The target is a bacterial DUF5619 domain-containing protein.

Target sequence: MKEIEIHTESAPDDYHAAQQIADEIAEKELGEFMLLSWYDKDRDFEAPQHSSECHLDSAIPGYVDYGHNHGAILKIDIDYGRFVYFYRGLDDTQDNEHIFDI

Starting nanobody, numbered sequentially along the chain: QVQLQESGGGLVQAGGSLRLSCAASERTFSIKVMGWFRQGPGKEREFAAAITWRGGSTYYADSVKGRFTISRDNDKNTVYLQMNSLKPDDTAVYYCAASRRPLNVLSIKEDFYDYWGQGTQVTVSS

The predicted pose of the binder on its target:
Amino acid sequence: MKEIEIHTESAPDDYHAAQQIADEIAEKELGEFMLLSWYDKDRDFEAPQHSSECHLDSAIPGYVDYGHNHGAILKIDIDYGRFVYFYRGLDDTQDNEHIFDI
Amino acid sequence: QVQLQESGGGLVQAGGSLRLSCAASERTFSIKVMGWFRQGPGKEREFAAAITWRGGSTYYADSVKGRFTISRDNDKNTVYLQMNSLKPDDTAVYYCAASRRPLNVLSIKEDFYDYWGQGTQVTVSS
Repeated sequence: MKEIEIHTESAPDDYHAAQQIADEIAEKELGEFMLLSWYDKDRDFEAPQHSSECHLDSAIPGYVDYGHNHGAILKIDIDYGRFVYFYRGLDDTQDNEHIFDI
Repeated sequence: QVQLQESGGGLVQAGGSLRLSCAASERTFSIKVMGWFRQGPGKEREFAAAITWRGGSTYYADSVKGRFTISRDNDKNTVYLQMNSLKPDDTAVYYCAASRRPLNVLSIKEDFYDYWGQGTQVTVSS
């Protein structure tokens, strides 16, 4: 999996603004892409959110685990973990995987 | 601002077919994903299908997979939903939706979509 760190000169206002930066990079790296999971430190919010059955003994955050298990090939980290995004490519493939099975 | 107009709804017998169309009124260059949702009697609106505008990748709810086909015609700014092997449970108002955001795992949720059509009624008689 490729990992890219971005250190912005002017901090994005929120995760939506940061995602525009990350999406441009993902397009250059992957062509057509899907955003699998992300983390927003400002809100302590991850997507997708797991059900209430999440186990606390896991050392790996849910959004990281989800990205890895659903075929992430690109991680973009904006401003030292403030906004983290996991992507997969969609170009030239029609996988039979159930991408929306959460 | 994008306006979406559905057409093709109607009454059909079980086992029959219908083709829905959704025409976009304005520039589609900002639209990344288009989809179909449906709302049956007394039910919440649910995801049925989505297509990426640029690459044409398609995604389906399990309840319609293998029976419904989403497609697009970029020249006409139009998305289609071909519905085959229709069942009475497919009776619903079908809504076209569009999003400016790239596909993500939340694209099955209504909040992902920025623009909505008025809906078209599909009724499948037994």

The complexes described here are modeled, and every binding outcome is a prediction drawn from them rather than a measurement.

What does S to N at binder position 107 do? S107 sits in CDR3 and rests against the target's F100. The mutation scores below the starting design, which remains the parent, the best design so far and the basis for the next round. No reliable binding arrangement emerges for the variant. The longer, polar amide may fit poorly beside the aromatic ring.

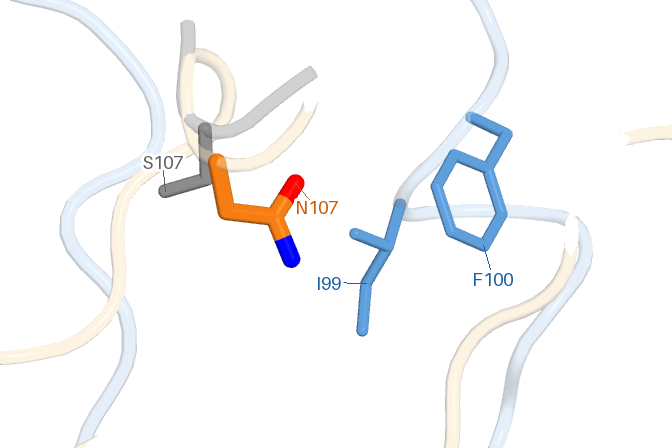
S to N at position 107 near target I99 and F100, with the old side chain gray, the new one orange and target residues blue. Dashes in these pictures mark polar contacts in a single prediction; the description keeps to bonds found in a majority of the models.

How does G to Y at position 56 fare? This CDR2 glycine only grazes the target's E32. Replacing it is computed to be unfavorable, and the binder's placement becomes uncertain. Glycine allows backbone angles that other residues resist, so it may be shaping the loop despite making little contact.

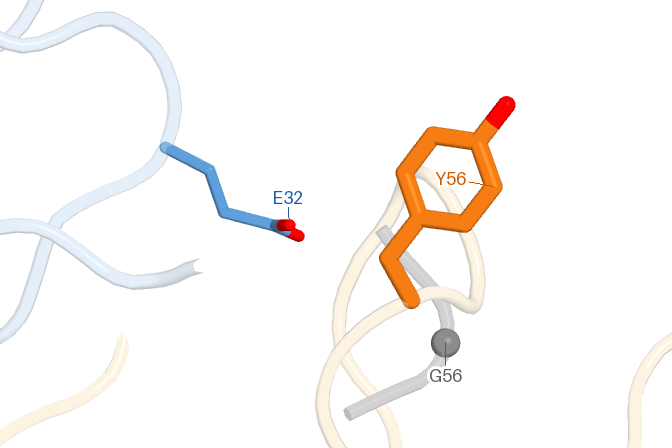
G to Y at position 56, beside target E32.

What about L to W at position 103? In CDR3, L103 lies against the target's M34, and its backbone hydrogen-bonds to that of L35 in a target strand. The variant scores below the parent. Its contacts cannot be assigned with confidence, but the broad indole may be hard to accommodate where the two backbones meet.

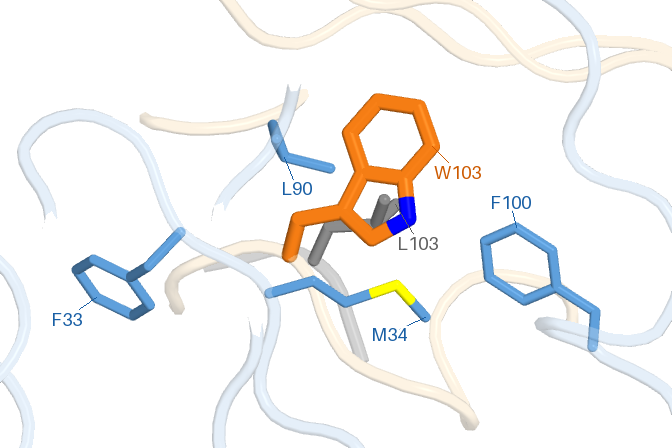
L to W at position 103, with target F33, M34, L90 and F100.

What follows from G to F at position 55? G55, in CDR2, uses its backbone to hydrogen-bond with the target's E32. This round is computed to be unfavorable and yields no dependable complex. A bulky ring could distort the turn that presents the backbone to the glutamate.

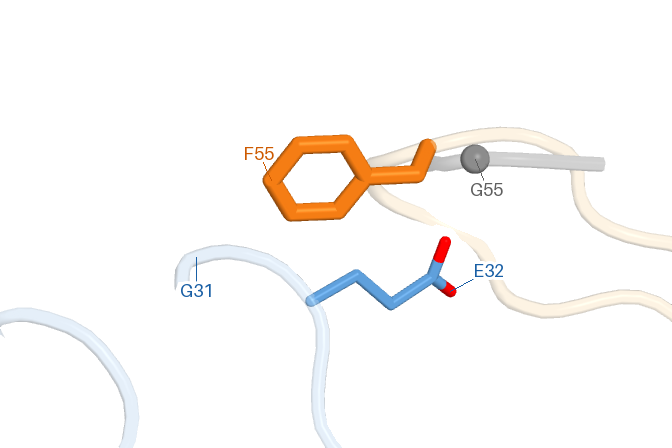
G to F at position 55, near target G31 and E32.

How does T to V at position 52 compare? T52 of CDR2 both touches and hydrogen-bonds to the target's E32. Valine scores below the parent, with no clear docking position. It has nearly the shape of threonine but lacks the hydroxyl, so it probably gives up a polar contact and offers nothing in return.

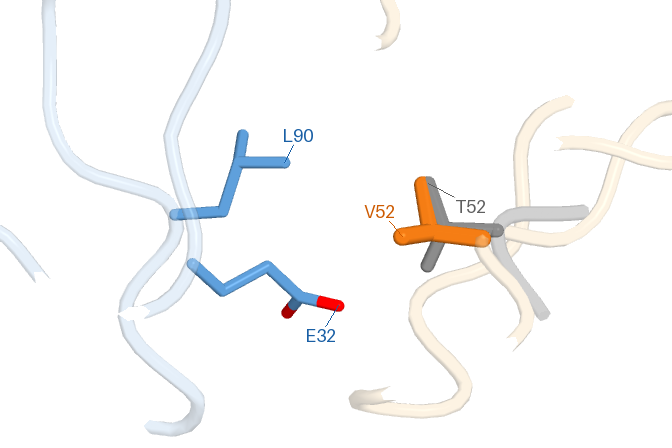
T to V at position 52, with target E32 and L90.

And T to Y at position 52? The parent's threonine again starts out bonded to the target's E32. This mutation is computed to be favorable and is carried forward. The binder shifts, and Y52 lies against target E32, F33 and L90 while hydrogen-bonding to the backbone of F33. The binder's S57 also gains packing and a backbone hydrogen bond with E32. Unlike valine, tyrosine offers a broad surface and a far-reaching hydroxyl, which likely explains the difference.

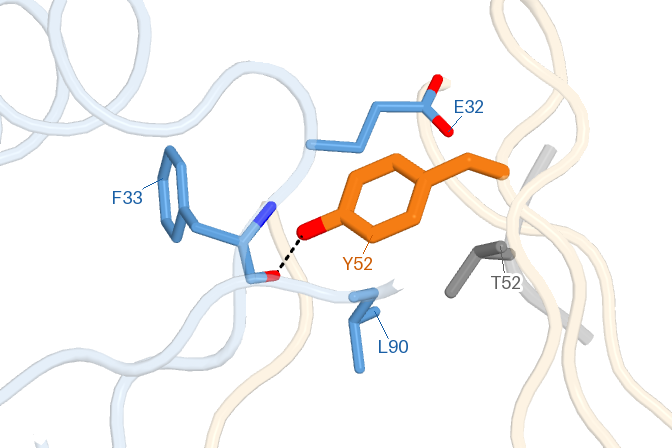
T to Y at position 52, among target E32, F33 and L90.

What happens when S to M at position 57 joins L to G at position 103? In CDR2, S57 hydrogen-bonds to target E32 through both backbone and side chain, and touches E32 and L90. L103 contacts target M34 and pairs with the backbone of L35. Together the mutations score far below the parent, leaving no trustworthy arrangement. Losing the serine hydroxyl or loosening CDR3 could each be responsible, and this round cannot separate them.

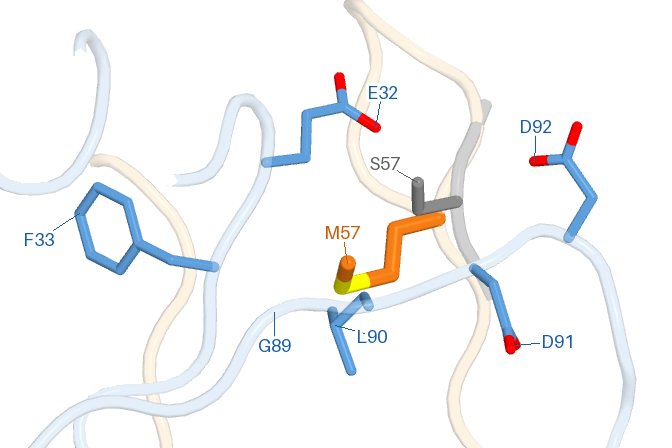
S to M at position 57, overlaid on the parent's pose near target E32, F33 and L90.

What of P to Y at position 102 with L to W at position 103? These CDR3 neighbors rest on the target's F33 and M34 respectively, and L103 also makes its backbone bond to L35. The pair is computed to be strongly unfavorable, and the complex is unresolved. Tryptophan alone is unfavorable in the starting design, and removing proline's rigidity may add to the cost, though its share is unknown.

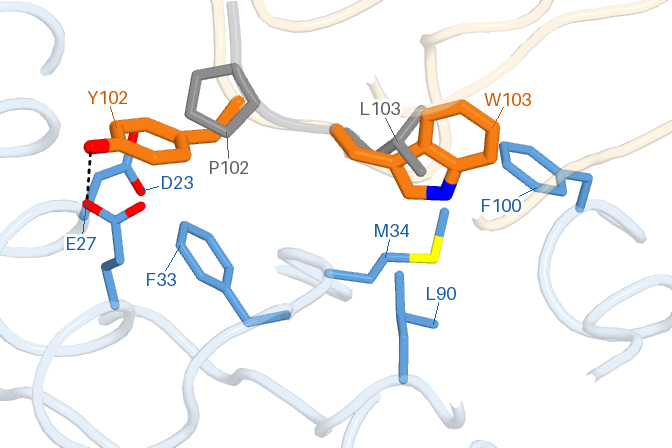
P to Y at position 102 and L to W at position 103, near target D23, E27, F33 and M34.

How does Y to R at position 59 turn out? Y59 of CDR2 leans on N96 and F100 near the target's C-terminus. Arginine scores far below the parent and leaves the binder without a convincing placement. A flexible, charged side chain may be a poor match for the largely nonpolar surface nearby.

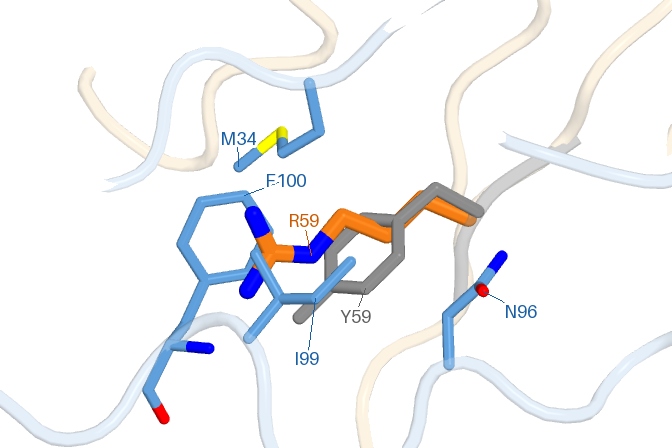
Y to R at position 59, overlaid on the parent's pose with target M34, N96, I99 and F100.

What comes of Y to L at position 59 together with F to E at position 112? Y59 touches target N96 and F100, whereas F112, in CDR3, has no lasting contact with the target. The combination scores above the parent, and both mutations are kept. L59 now rests on the target's M34, while E112 still has no steady partner. Leucine against methionine is a plausible hydrophobic match, but an indirect effect of E112 is possible, so neither can take the credit alone.

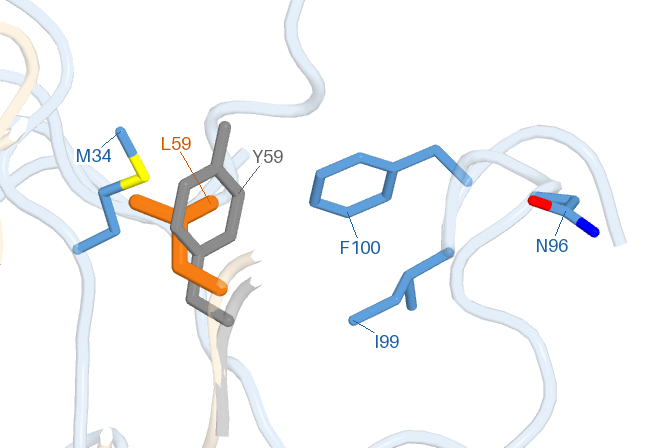
Y to L at position 59, with target M34, N96, I99 and F100.

What is the effect of G to T at position 55? In this parent, the glycine backbone still bonds to the target's E32. The mutation is computed to be highly unfavorable, and no well-defined complex results. Since both threonine and phenylalanine lose ground here, the turn probably depends on glycine's backbone freedom or tiny size.

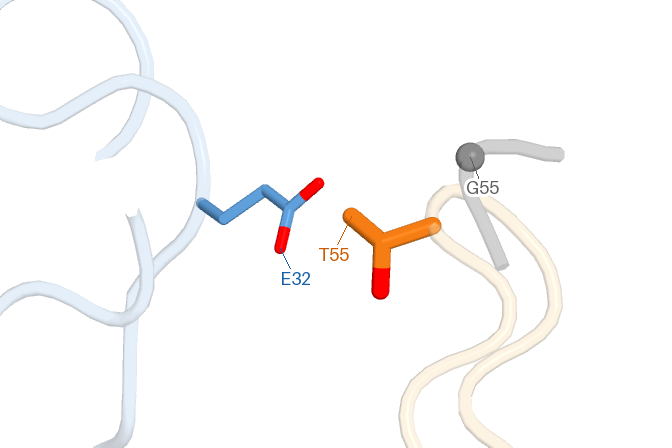
G to T at position 55, next to target E32.

What does the reversal, Y to T at position 52, show? Y52 contacts target E32, F33 and L90 and bonds to the F33 backbone. Restoring threonine scores far below the parent. T52 retains only a hydrogen bond to E32, the binder's G56 and S57 lose their backbone bonds to that residue, and L59 comes away from target M34. Tyrosine thus appears to hold much of CDR2 in position.

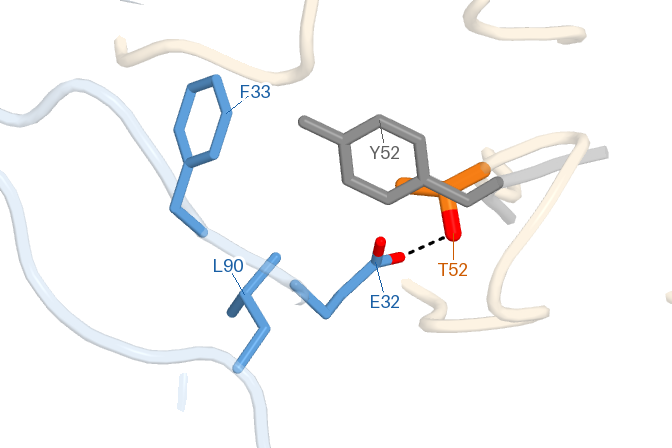
Y to T at position 52, with target E32, F33 and L90.

How does L to G at position 103 do on its own? The leucine's only steady contact in this parent is its backbone bond to the target's L35. Glycine is computed to be very unfavorable, and the binding geometry becomes uncertain. It could make the same bond in principle, but its flexibility likely makes a strand-like shape harder to hold.

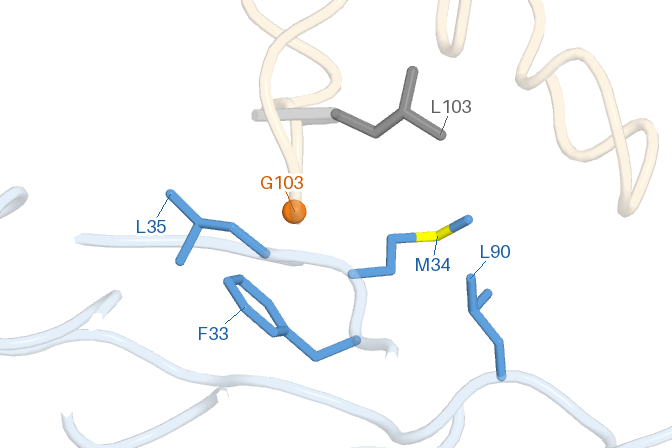
L to G at position 103, near target F33, M34, L35 and L90.

Where does L to V at position 106 lead? L106, in CDR3, sits against W38 on a target strand. The variant scores well below the parent, a large drop. V106 still touches W38, so the contacts do not explain the result. Perhaps the shorter, beta-branched side chain covers the ring less well.

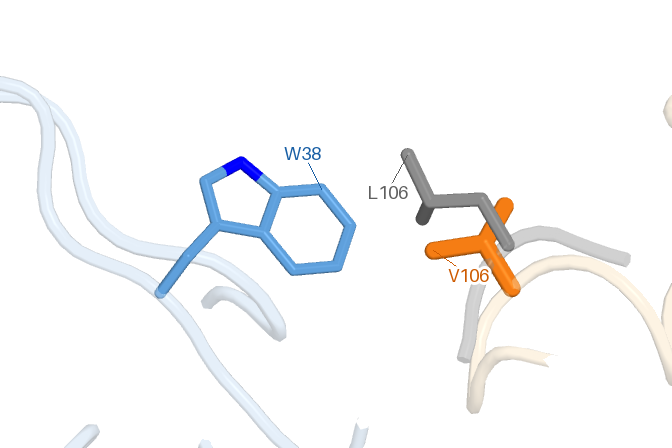
L to V at position 106, beside target W38.

What about N to G at position 104? This CDR3 asparagine lies against the target's L35. Removing its side chain is computed to be strongly unfavorable, and the binder cannot be placed reliably. Both neighboring residues bond to the L35 backbone, so a glycine between them may loosen that pairing as well as remove packing.

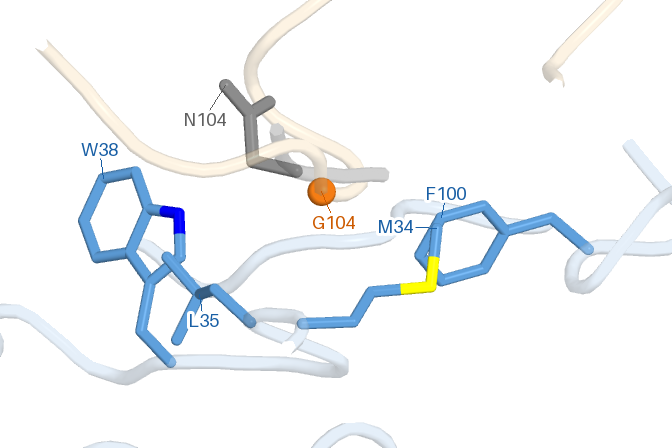
N to G at position 104, with target M34, L35, W38 and F100.

How does the design respond to V to W at position 105? V105 of CDR3 pairs with the backbone of target L35 and nestles among L36, W38, P48 and Y66. Tryptophan scores far below the parent, with no credible bound arrangement. A pocket that fits valine is probably too small for an indole.

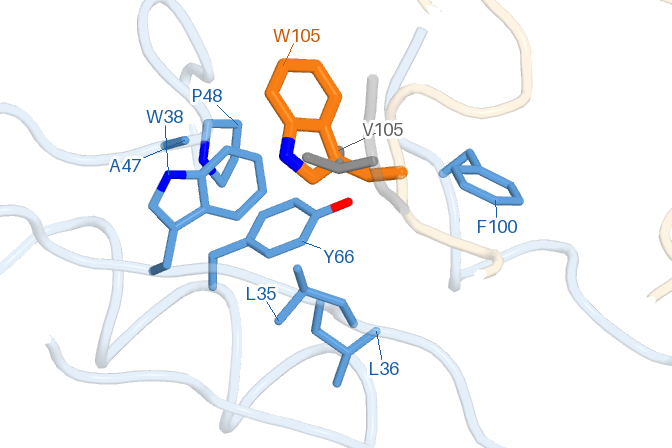
V to W at position 105, among target L35, L36, W38, P48 and Y66.

What does R to Y at position 54 bring? R54, in CDR2, forms a salt bridge with E27 on a target helix. The exchange is computed to be unfavorable. Y54 merely brushes target E32, and the binder's L59 loses its contact with M34. The likely cost is the charge pair, which a neutral ring cannot replace.

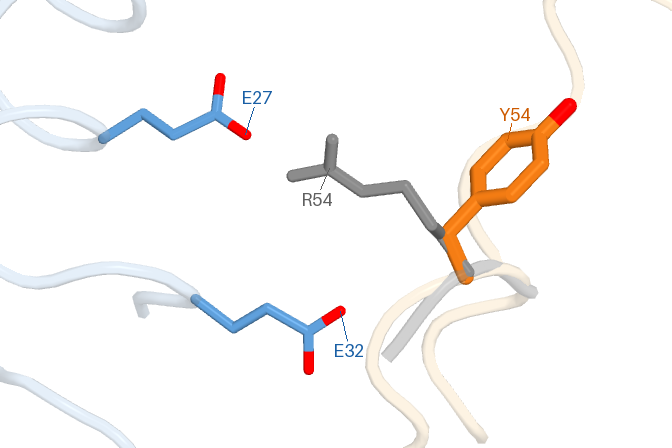
R to Y at position 54, with target E27 and E32.

How does N to T at position 104 fare? The asparagine rests on the target's L35. Threonine scores above the parent and is carried forward. T104 keeps the L35 contact, and the binder's L59 gains one with target I99. Beta-branched residues tend to favor extended backbones, so threonine may steady the same stretch that glycine seems to loosen.

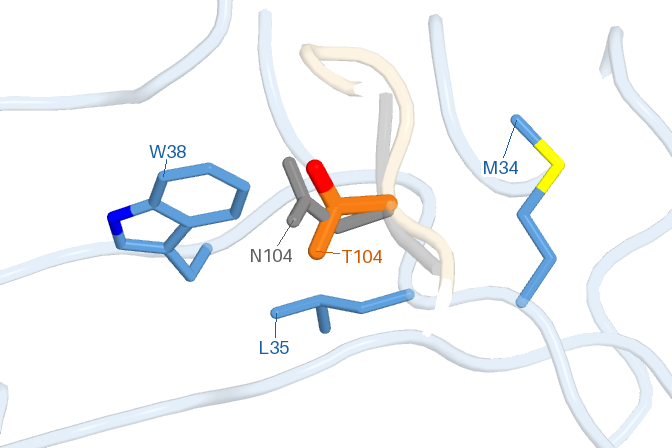
N to T at position 104, near target M34, L35 and W38.

What happens with L to E at position 103? L103 remains paired, backbone to backbone, with the target's L35. Glutamate is computed to be heavily unfavorable, and its contacts cannot be established. Its charge may sit badly between nonpolar target residues such as F33 and acidic ones such as D23. Taken with tryptophan and glycine, this suggests a preference for a medium-sized hydrophobic side chain.

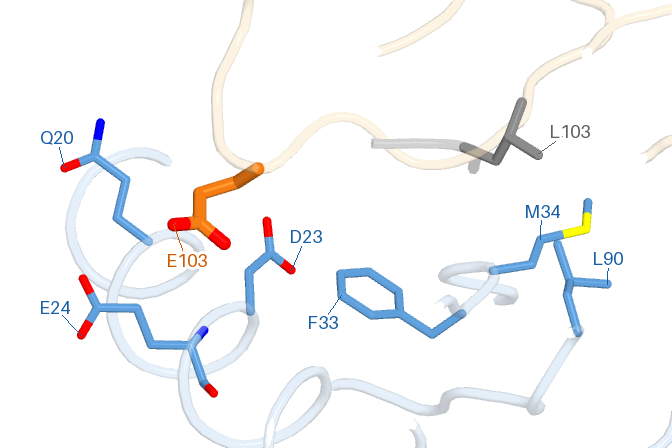
L to E at position 103, overlaid on the parent's pose near target D23, E24, F33 and M34.

Which design comes out on top? It carries T to Y at position 52, Y to L at position 59, N to T at position 104 and F to E at position 112. It scores far above the starting design, and its interface is predicted with moderate confidence.

Final sequence: QVQLQESGGGLVQAGGSLRLSCAASERTFSIKVMGWFRQGPGKEREFAAAIYWRGGSTLYADSVKGRFTISRDNDKNTVYLQMNSLKPDDTAVYYCAASRRPLTVLSIKEDEYDYWGQGTQVTVSS

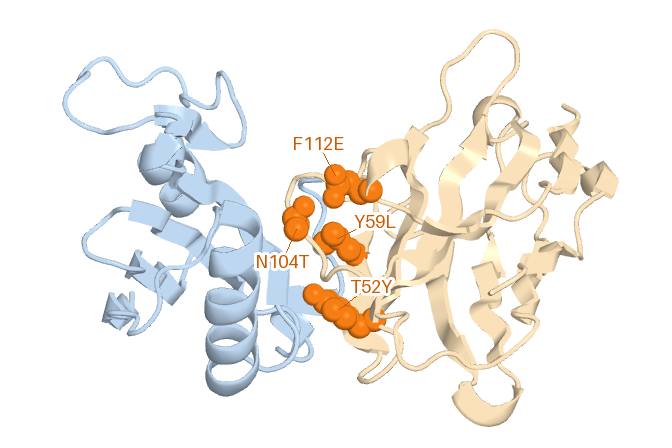
The whole final complex, with the target pale blue, the binder pale orange and side chains that differ from the start as orange spheres.

What, then, does this target want from a binder? The predictions favor a CDR3 that pairs with the backbone of target L35 through binder positions 103 and 105. They prefer leucine at 103, threonine at 104, a compact valine in the pocket at 105 and leucine at 106 against target W38. On either side, binder P102 and I108 touch target F33 and I102.

In CDR2, they favor tyrosine at 52 against target E32, F33 and L90, arginine at 54 opposite E27, and glycines at 55 and 56 that join S57 in hydrogen-bonding to E32. Leucine at 59 meets target M34 and I99, although its benefit is seen only alongside E112.

The changes they disfavor are side chains at 55 or 56, tryptophan at 103 or 105, glycine at 103 or 104, arginine at 59 and glutamate at 103. Even modest swaps, such as valine at 106 or asparagine at 107, are predicted to weaken binding.